Designing a minibinder against a bacterial deaminase-reductase domain protein

The binder covers a target surface built from helices, strands and loops, where aromatic side chains lie among charged and polar ones. The target is a bifunctional deaminase-reductase C-terminal domain-containing protein from Bacteroidales, and the sequence shown may be one domain of it.

Target sequence: MAKIQLLAILSMDGCLADMKTEGRWWLRPDCHGISDIYNKATFELSPDYSMTTLIAEHEKQDDNTVYLIEATHQNADFINALLNMRIVDEIIIYTVPFIAGTGFFLFQKKLPISYWKLTEQKSMPGALRHIYRKVDVEDN

The binder has 65 residues and forms two helices joined by a loop.

Starting binder: SREAEIRRLEQEIIRRYKEALTRRIREIEAANPGDFVKAWEEIKRARLESSRAAFDELRAFRRSQ

Structure prediction before any mutation:
Amino acid sequence: MAKIQLLAILSMDGCLADMKTEGRWWLRPDCHGISDIYNKATFELSPDYSMTTLIAEHEKQDDNTVYLIEATHQNADFINALLNMRIVDEIIIYTVPFIAGTGFFLFQKKLPISYWKLTEQKSMPGALRHIYRKVDVEDN
Amino acid sequence: SREAEIRRLEQEIIRRYKEALTRRIREIEAANPGDFVKAWEEIKRARLESSRAAFDELRAFRRSQ
């Protein structure tokens, strides 16, 4: 089965961030493992991909294909649609060290509750990386 | 089996685009020595373009089967 990965760079309080904010670099592609994430992906998604096509690809018995999407302000609605459809298999979160307060929260309040297994916790220069794998409908 | 051969051909399409993308990334890095911001922006564009082209070719291949 193909895997859909979400990559997100977030403030401590869950708001969208970037590799660089207000002249301050949080992450570099060459030393925070971001290039490796992109290199392992088979396809990079954008909002112009058909949901019907993605659902069909997700159901195929091909466990080598990886679809990656990085969260941005422009694609947040598409990402929340993917989460609502429960086809996101893995979430990679880089937490960068600031509190946005009234920033842009990636995970929209209308999302249904979902449970995830922490599969990686890694300390990096000026950031933390957590990888969460989707848990099927089971008790925690 | 026929299904295994189709899958092999699909992986060959993906491999070709990934190899071409790897070469393109190296070219972008070489053209922007020391300017990792500009290189990264160009690499992101190249990845999206490569992904769309590979995905479209893969879909066309599947329709022909």

All structures and effects described here are computed predictions, plausible but untested by experiment. Each candidate is made from the baseline, the best design so far, and compared with it. Residues belong to the binder unless marked as the target's.

1. Could K18I+R62A weaken the interaction with the target? Result: Yes, it is predicted to weaken it. On helix 1, K18 hydrogen-bonds to the backbone of target N39 and A41, whereas isoleucine only grazes target T42. On helix 2, alanine gives up R62's salt bridge with target E57. Either polar loss could outweigh the new packing by F36 and L48. The starting design remains the baseline.

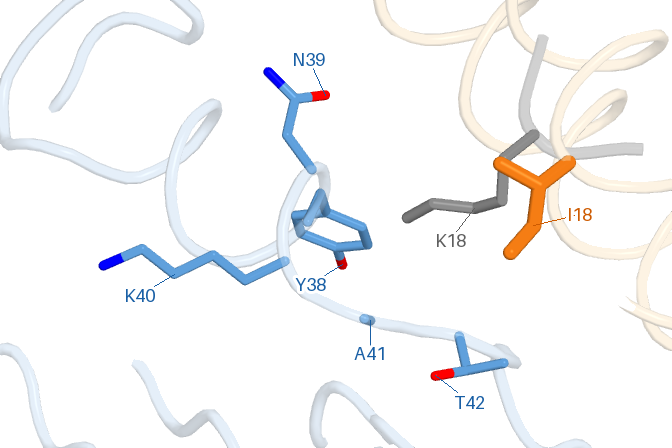
K18I near target N39, A41 and T42, with the old side chain gray, the new one orange and target residues blue. Throughout, dashed lines are the polar contacts of just the one model drawn; only those that persist from model to model count as bonds in the text.

2. Does the K18S+K44N+R62D candidate bind better or worse than the baseline? Result: Much worse; predicted binding drops sharply. No reliable bound arrangement emerges, so the new contacts are unknown. K44, on helix 2, only brushes target E44 in the baseline. Serine may be too short for K18's hydrogen bonds, and D62 would face the like charge of target E57. The baseline stays.

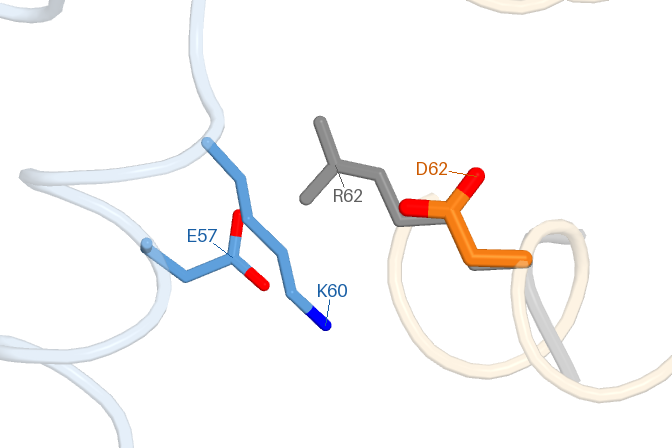
R62D with target E57 and K60.

3. How does the V37E candidate bind compared with the baseline? Result: It is predicted to bind more tightly. V37, early in helix 2, rests against target W25. Glutamate keeps that contact and reaches target K20, packing against it and forming a salt bridge that probably contributes to the gain. Elsewhere, R59 pairs with target E57, while I14 leaves target F43. V37E is carried forward.

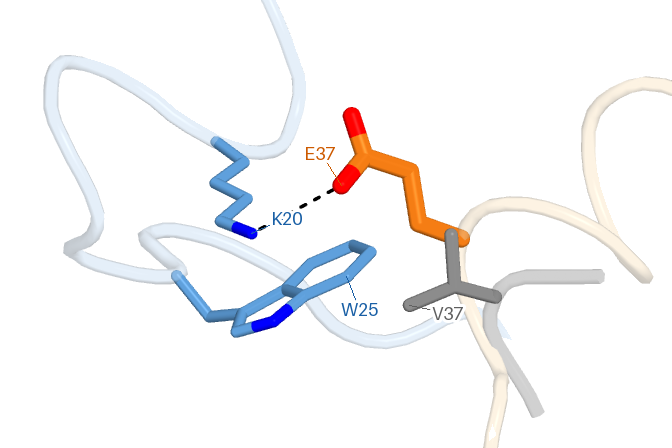
V37E beside target K20 and W25.

4. Does Q11R+R52F+A54V give better affinity than the baseline has? Result: No, far poorer predicted affinity. The binder's placement becomes uncertain. In the baseline, Q11 on helix 1 has no stable contact. On helix 2, A54 touches target F43, while R52 lies against target Y49 and bonds to the side chain and backbone of target D48. Phenylalanine cannot make those bonds and valine may crowd its neighbor, but neither effect is isolated. The baseline stays.

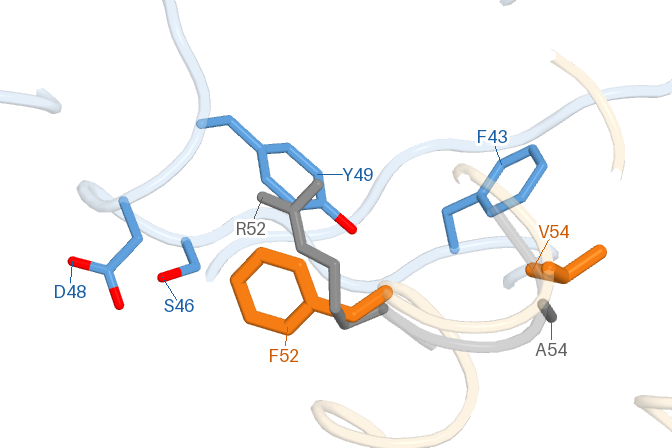
R52F+A54V among target F43, D48 and Y49.

5. Could Y17H+W40E weaken the interaction? Result: Yes, weaker binding is expected. Position 17, on helix 1, makes no lasting contact before or after. W40, on helix 2, nestles among target M19, P29, I34 and Y38, and glutamate loses all of this packing. A small, charged side chain probably suits that nonpolar patch poorly. The salt bridges of E37 and R59 also disappear, although R47 gains one with target E44. Neither mutation is kept.

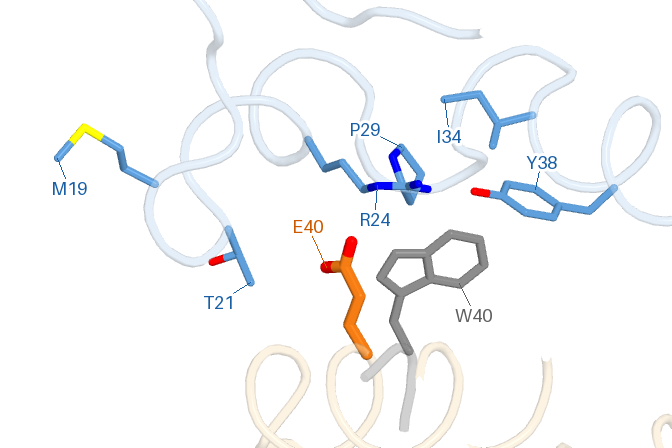
W40E with target M19, P29, I34 and Y38.

6. Does the K18M+W40F+R47Y candidate bind better or worse than the baseline? Result: Much worse; modelled binding falls steeply. With no dependable structure, only the old contacts offer clues. Methionine cannot make K18's hydrogen bonds, and phenylalanine offers less surface than W40. Tyrosine may not reproduce the way R47, on helix 2, lies against target Y38 and hydrogen-bonds to target N39. The baseline is unchanged.

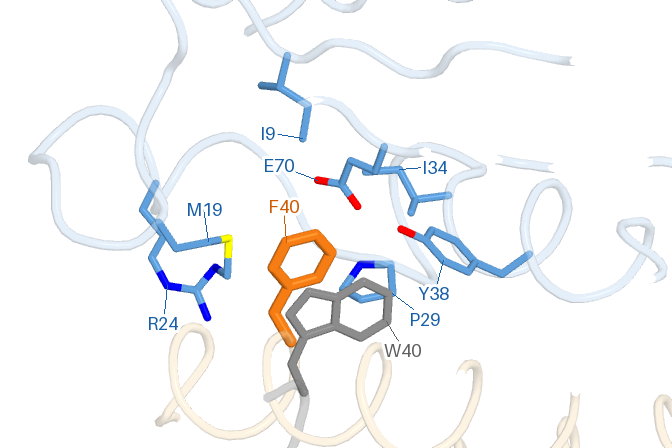
W40F with target M19, P29, I34 and Y38.

7. How does the I25E+R59M candidate bind compared with the baseline? Result: It is expected to bind more tightly. Position 25, on helix 1, has no stable target contact in either form. On helix 2, R59 touches target T53 and forms a salt bridge with target E57, whereas methionine simply packs against that glutamate. I14 regains target F43 and R47 settles against target E44, while K18 loses its bond to target N39. Better packing may compensate, but the contacts do not clearly explain the gain. Both mutations join the baseline.

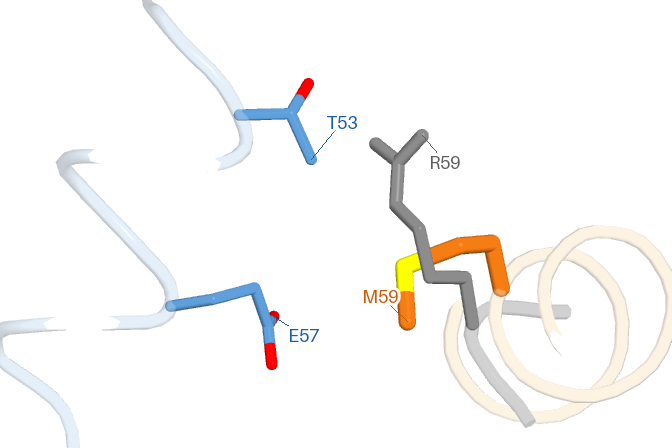
R59M beside target T53 and E57.

8. Does I14V+R47F give better affinity than the baseline has? Result: No, poorer predicted affinity. On helix 1, the shorter V14 keeps target T42 but loses target F43. F47 packs against target Y38, A41, F43 and E44, but gives up arginine's salt bridge with target E44 and hydrogen bond to the backbone of target Y38. E37 also loses its salt bridge and its contact with target W25, and W40's packing shifts. The added packing apparently cannot repay these losses. Neither mutation is kept.

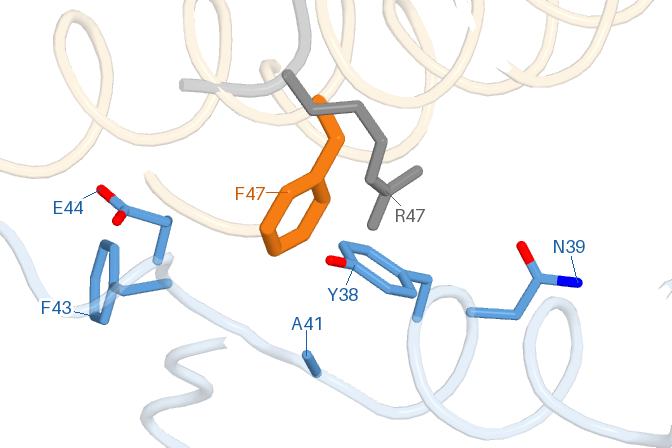
R47F among target Y38, A41, F43 and E44.

9. Could R7G+A54V weaken the interaction? Result: Yes, it is predicted to weaken it. R7 has no stable contact in this baseline, nor does glycine, though glycine may loosen helix 1. V54 touches target F43 as alanine does, but I14 loses contact with that ring. Crowding by valine or a less stable helix could each be responsible. The baseline stays.

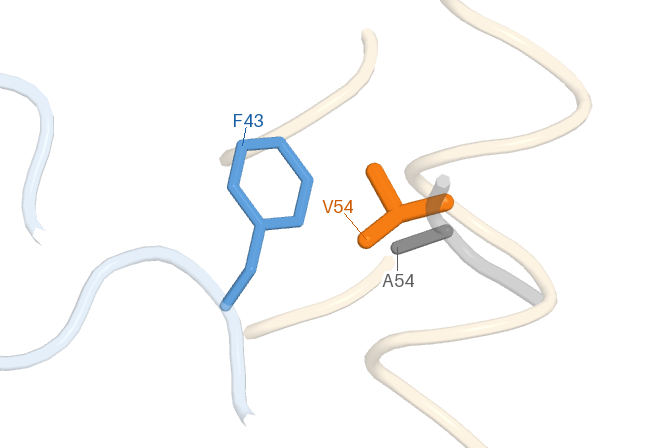
A54V beside target F43.

10. Does the S51R+F55V candidate bind better or worse than the baseline? Result: Much worse; computed binding drops sharply. The candidate cannot be placed reliably. In the baseline's helix 2, S51 fits against target F43 and E44 and hydrogen-bonds to the latter's backbone, while F55 contacts target F43, Y49, T53 and Y67. Arginine is probably too large for the serine's place, and valine may underfill the ring's. Neither is kept.

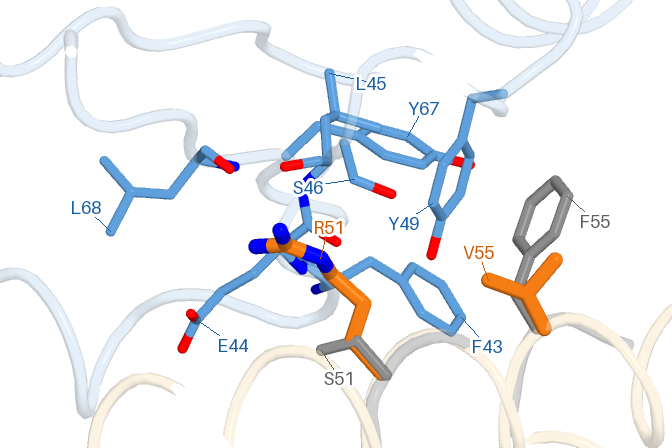
S51R+F55V laid onto the earlier design's pose, near target F43, E44, Y49 and Y67.

11. How does the R63A candidate bind compared with the baseline? Result: It is predicted to bind about as well. Position 63, near the end of helix 2, has no persistent target contact as arginine or alanine, which probably explains its tolerance. The baseline keeps R63.

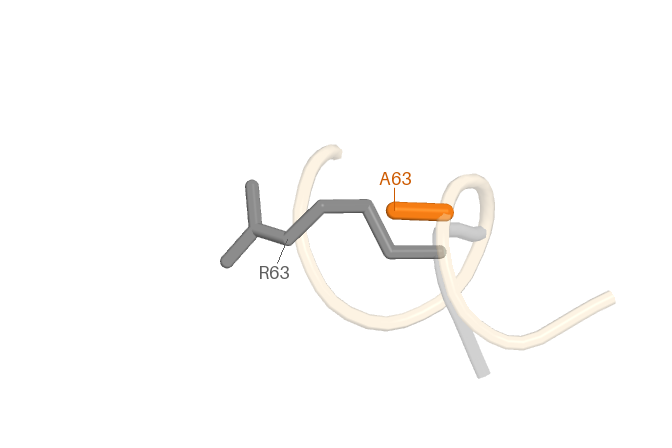
R63A, with no target residue close enough to be drawn.

12. Does E37G+R47E+L58S give better affinity than the baseline has? Result: No, much poorer predicted affinity. All three lie on helix 2. Glycine abandons target K20 and W25, and serine barely reaches target F43, where L58 packs. E47 loses arginine's contacts and puts negative charge beside target E44. K44 gains bonds to target Y38 and E44, apparently too little to offset the losses and likely repulsion. The baseline is unchanged.

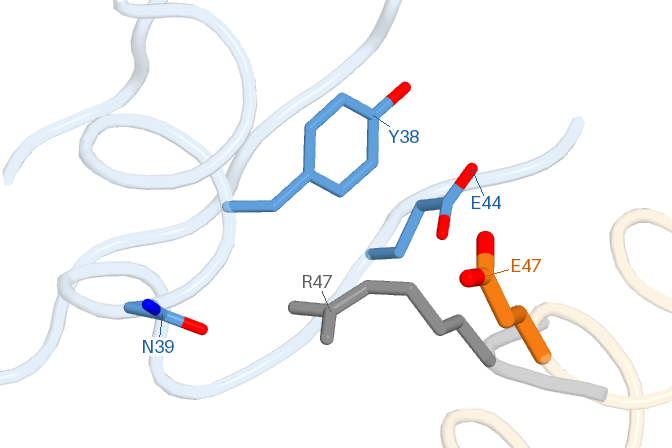
R47E with target Y38, N39 and E44.

13. Could R47H+R52K+F55I weaken the interaction? Result: Unlikely; predicted binding stays similar. H47 still packs against target Y38 and E44, with a hydrogen bond replacing the salt bridge. K52 loses arginine's contacts with target D48 and Y49. I55 keeps target F43 and Y49 but loses target T53 and Y67, and K18 regains its bond to target N39. The retained contacts may be the more important ones, or the effects may cancel. The baseline stays.

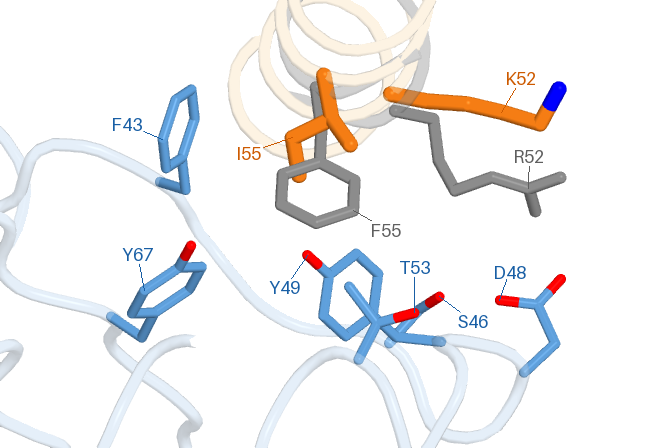
R52K+F55I among target F43, D48, Y49, T53 and Y67.

14. Does the Q11H+S51W candidate bind better or worse than the baseline? Result: Much worse; predicted binding falls steeply. No trustworthy arrangement is found. Q11 has no stable contact to lose, whereas S51 sits close against the target strand. As with arginine in candidate 10, a bulky residue at 51 probably pushes the helix away and sacrifices serine's hydrogen bond. Neither mutation is kept.

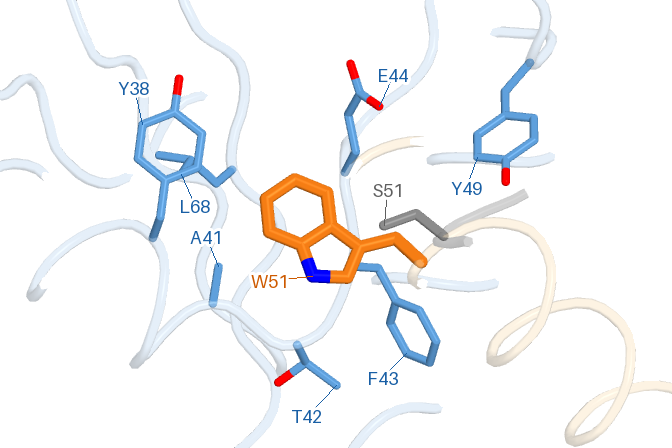
S51W among target Y38, F43, E44 and Y49.

15. How does the Y17H+R26G+P33A candidate bind compared with the baseline? Result: It is predicted to bind more tightly. Where Y17 has no stable contact, H17 hydrogen-bonds to the backbone of target T42 and rests against target F43, which I14 leaves. K18 regains target N39, and M59 reaches target T53. Positions 26, on helix 1, and 33, in the loop, make no lasting contact before or after. Histidine is a plausible contributor, though the other changes could act through the binder's shape. All three are carried forward.

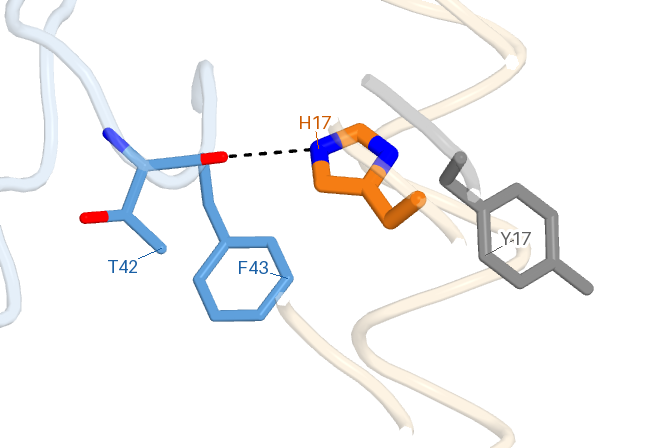
Y17H beside target T42 and F43.

16. Does W40E+R62K give better affinity than the baseline has? Result: No, poorer predicted affinity. K62, like arginine, pairs with target E57 and sits near the like charge of target K60. E40 loses tryptophan's packing and only skims target R28 and P29, making it the likelier cause. H17 also loses its contacts, and R47 its bond to the backbone of target Y38. H17 is similarly disengaged in candidate 5, suggesting that W40 helps seat the wider interface. Neither mutation is kept.

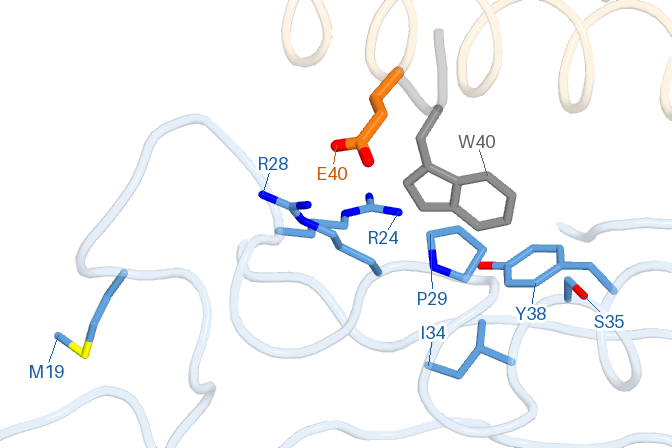
W40E with target M19, R28, P29, I34 and Y38.

The best design overall is candidate 15, which carries Y17H+I25E+R26G+P33A+V37E+R59M. It has a confidently modelled interface and is predicted to bind far better than the start.

Final binder: SREAEIRRLEQEIIRRHKEALTRREGEIEAANAGDFEKAWEEIKRARLESSRAAFDELMAFRRSQ

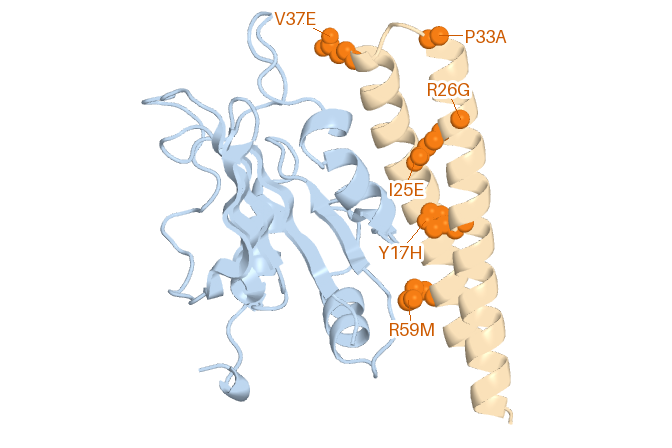
The whole final complex, with the target pale blue, the binder pale orange and side chains that differ from the start as orange spheres.

The predictions favor a binder whose second helix carries most of the interface. They favor tryptophan at 40 for the nonpolar patch around target P29, I34 and Y38, and a small hydrogen-bonding residue at 51 against the target strand. Around target F43, they favor alanine at 54 and larger hydrophobic residues at 55 and 58. Position 47 appears to need packing together with a polar bond to target E44, which arginine or histidine supplies. Toward the ends of the helix, glutamate at 37 suits target K20, while methionine at 59 and a positive charge at 62 suit target E57. Helix 1 adds packing from I14 and hydrogen bonds from H17 and K18 to the target backbone.

The predictions argue against bulk at 51, acidic residues at 40, 47 or 62, and residues at 18 that cannot bond to the target backbone. Apart from glutamate at 37, these preferences are inferred from mutations made in combination, so each is tentative.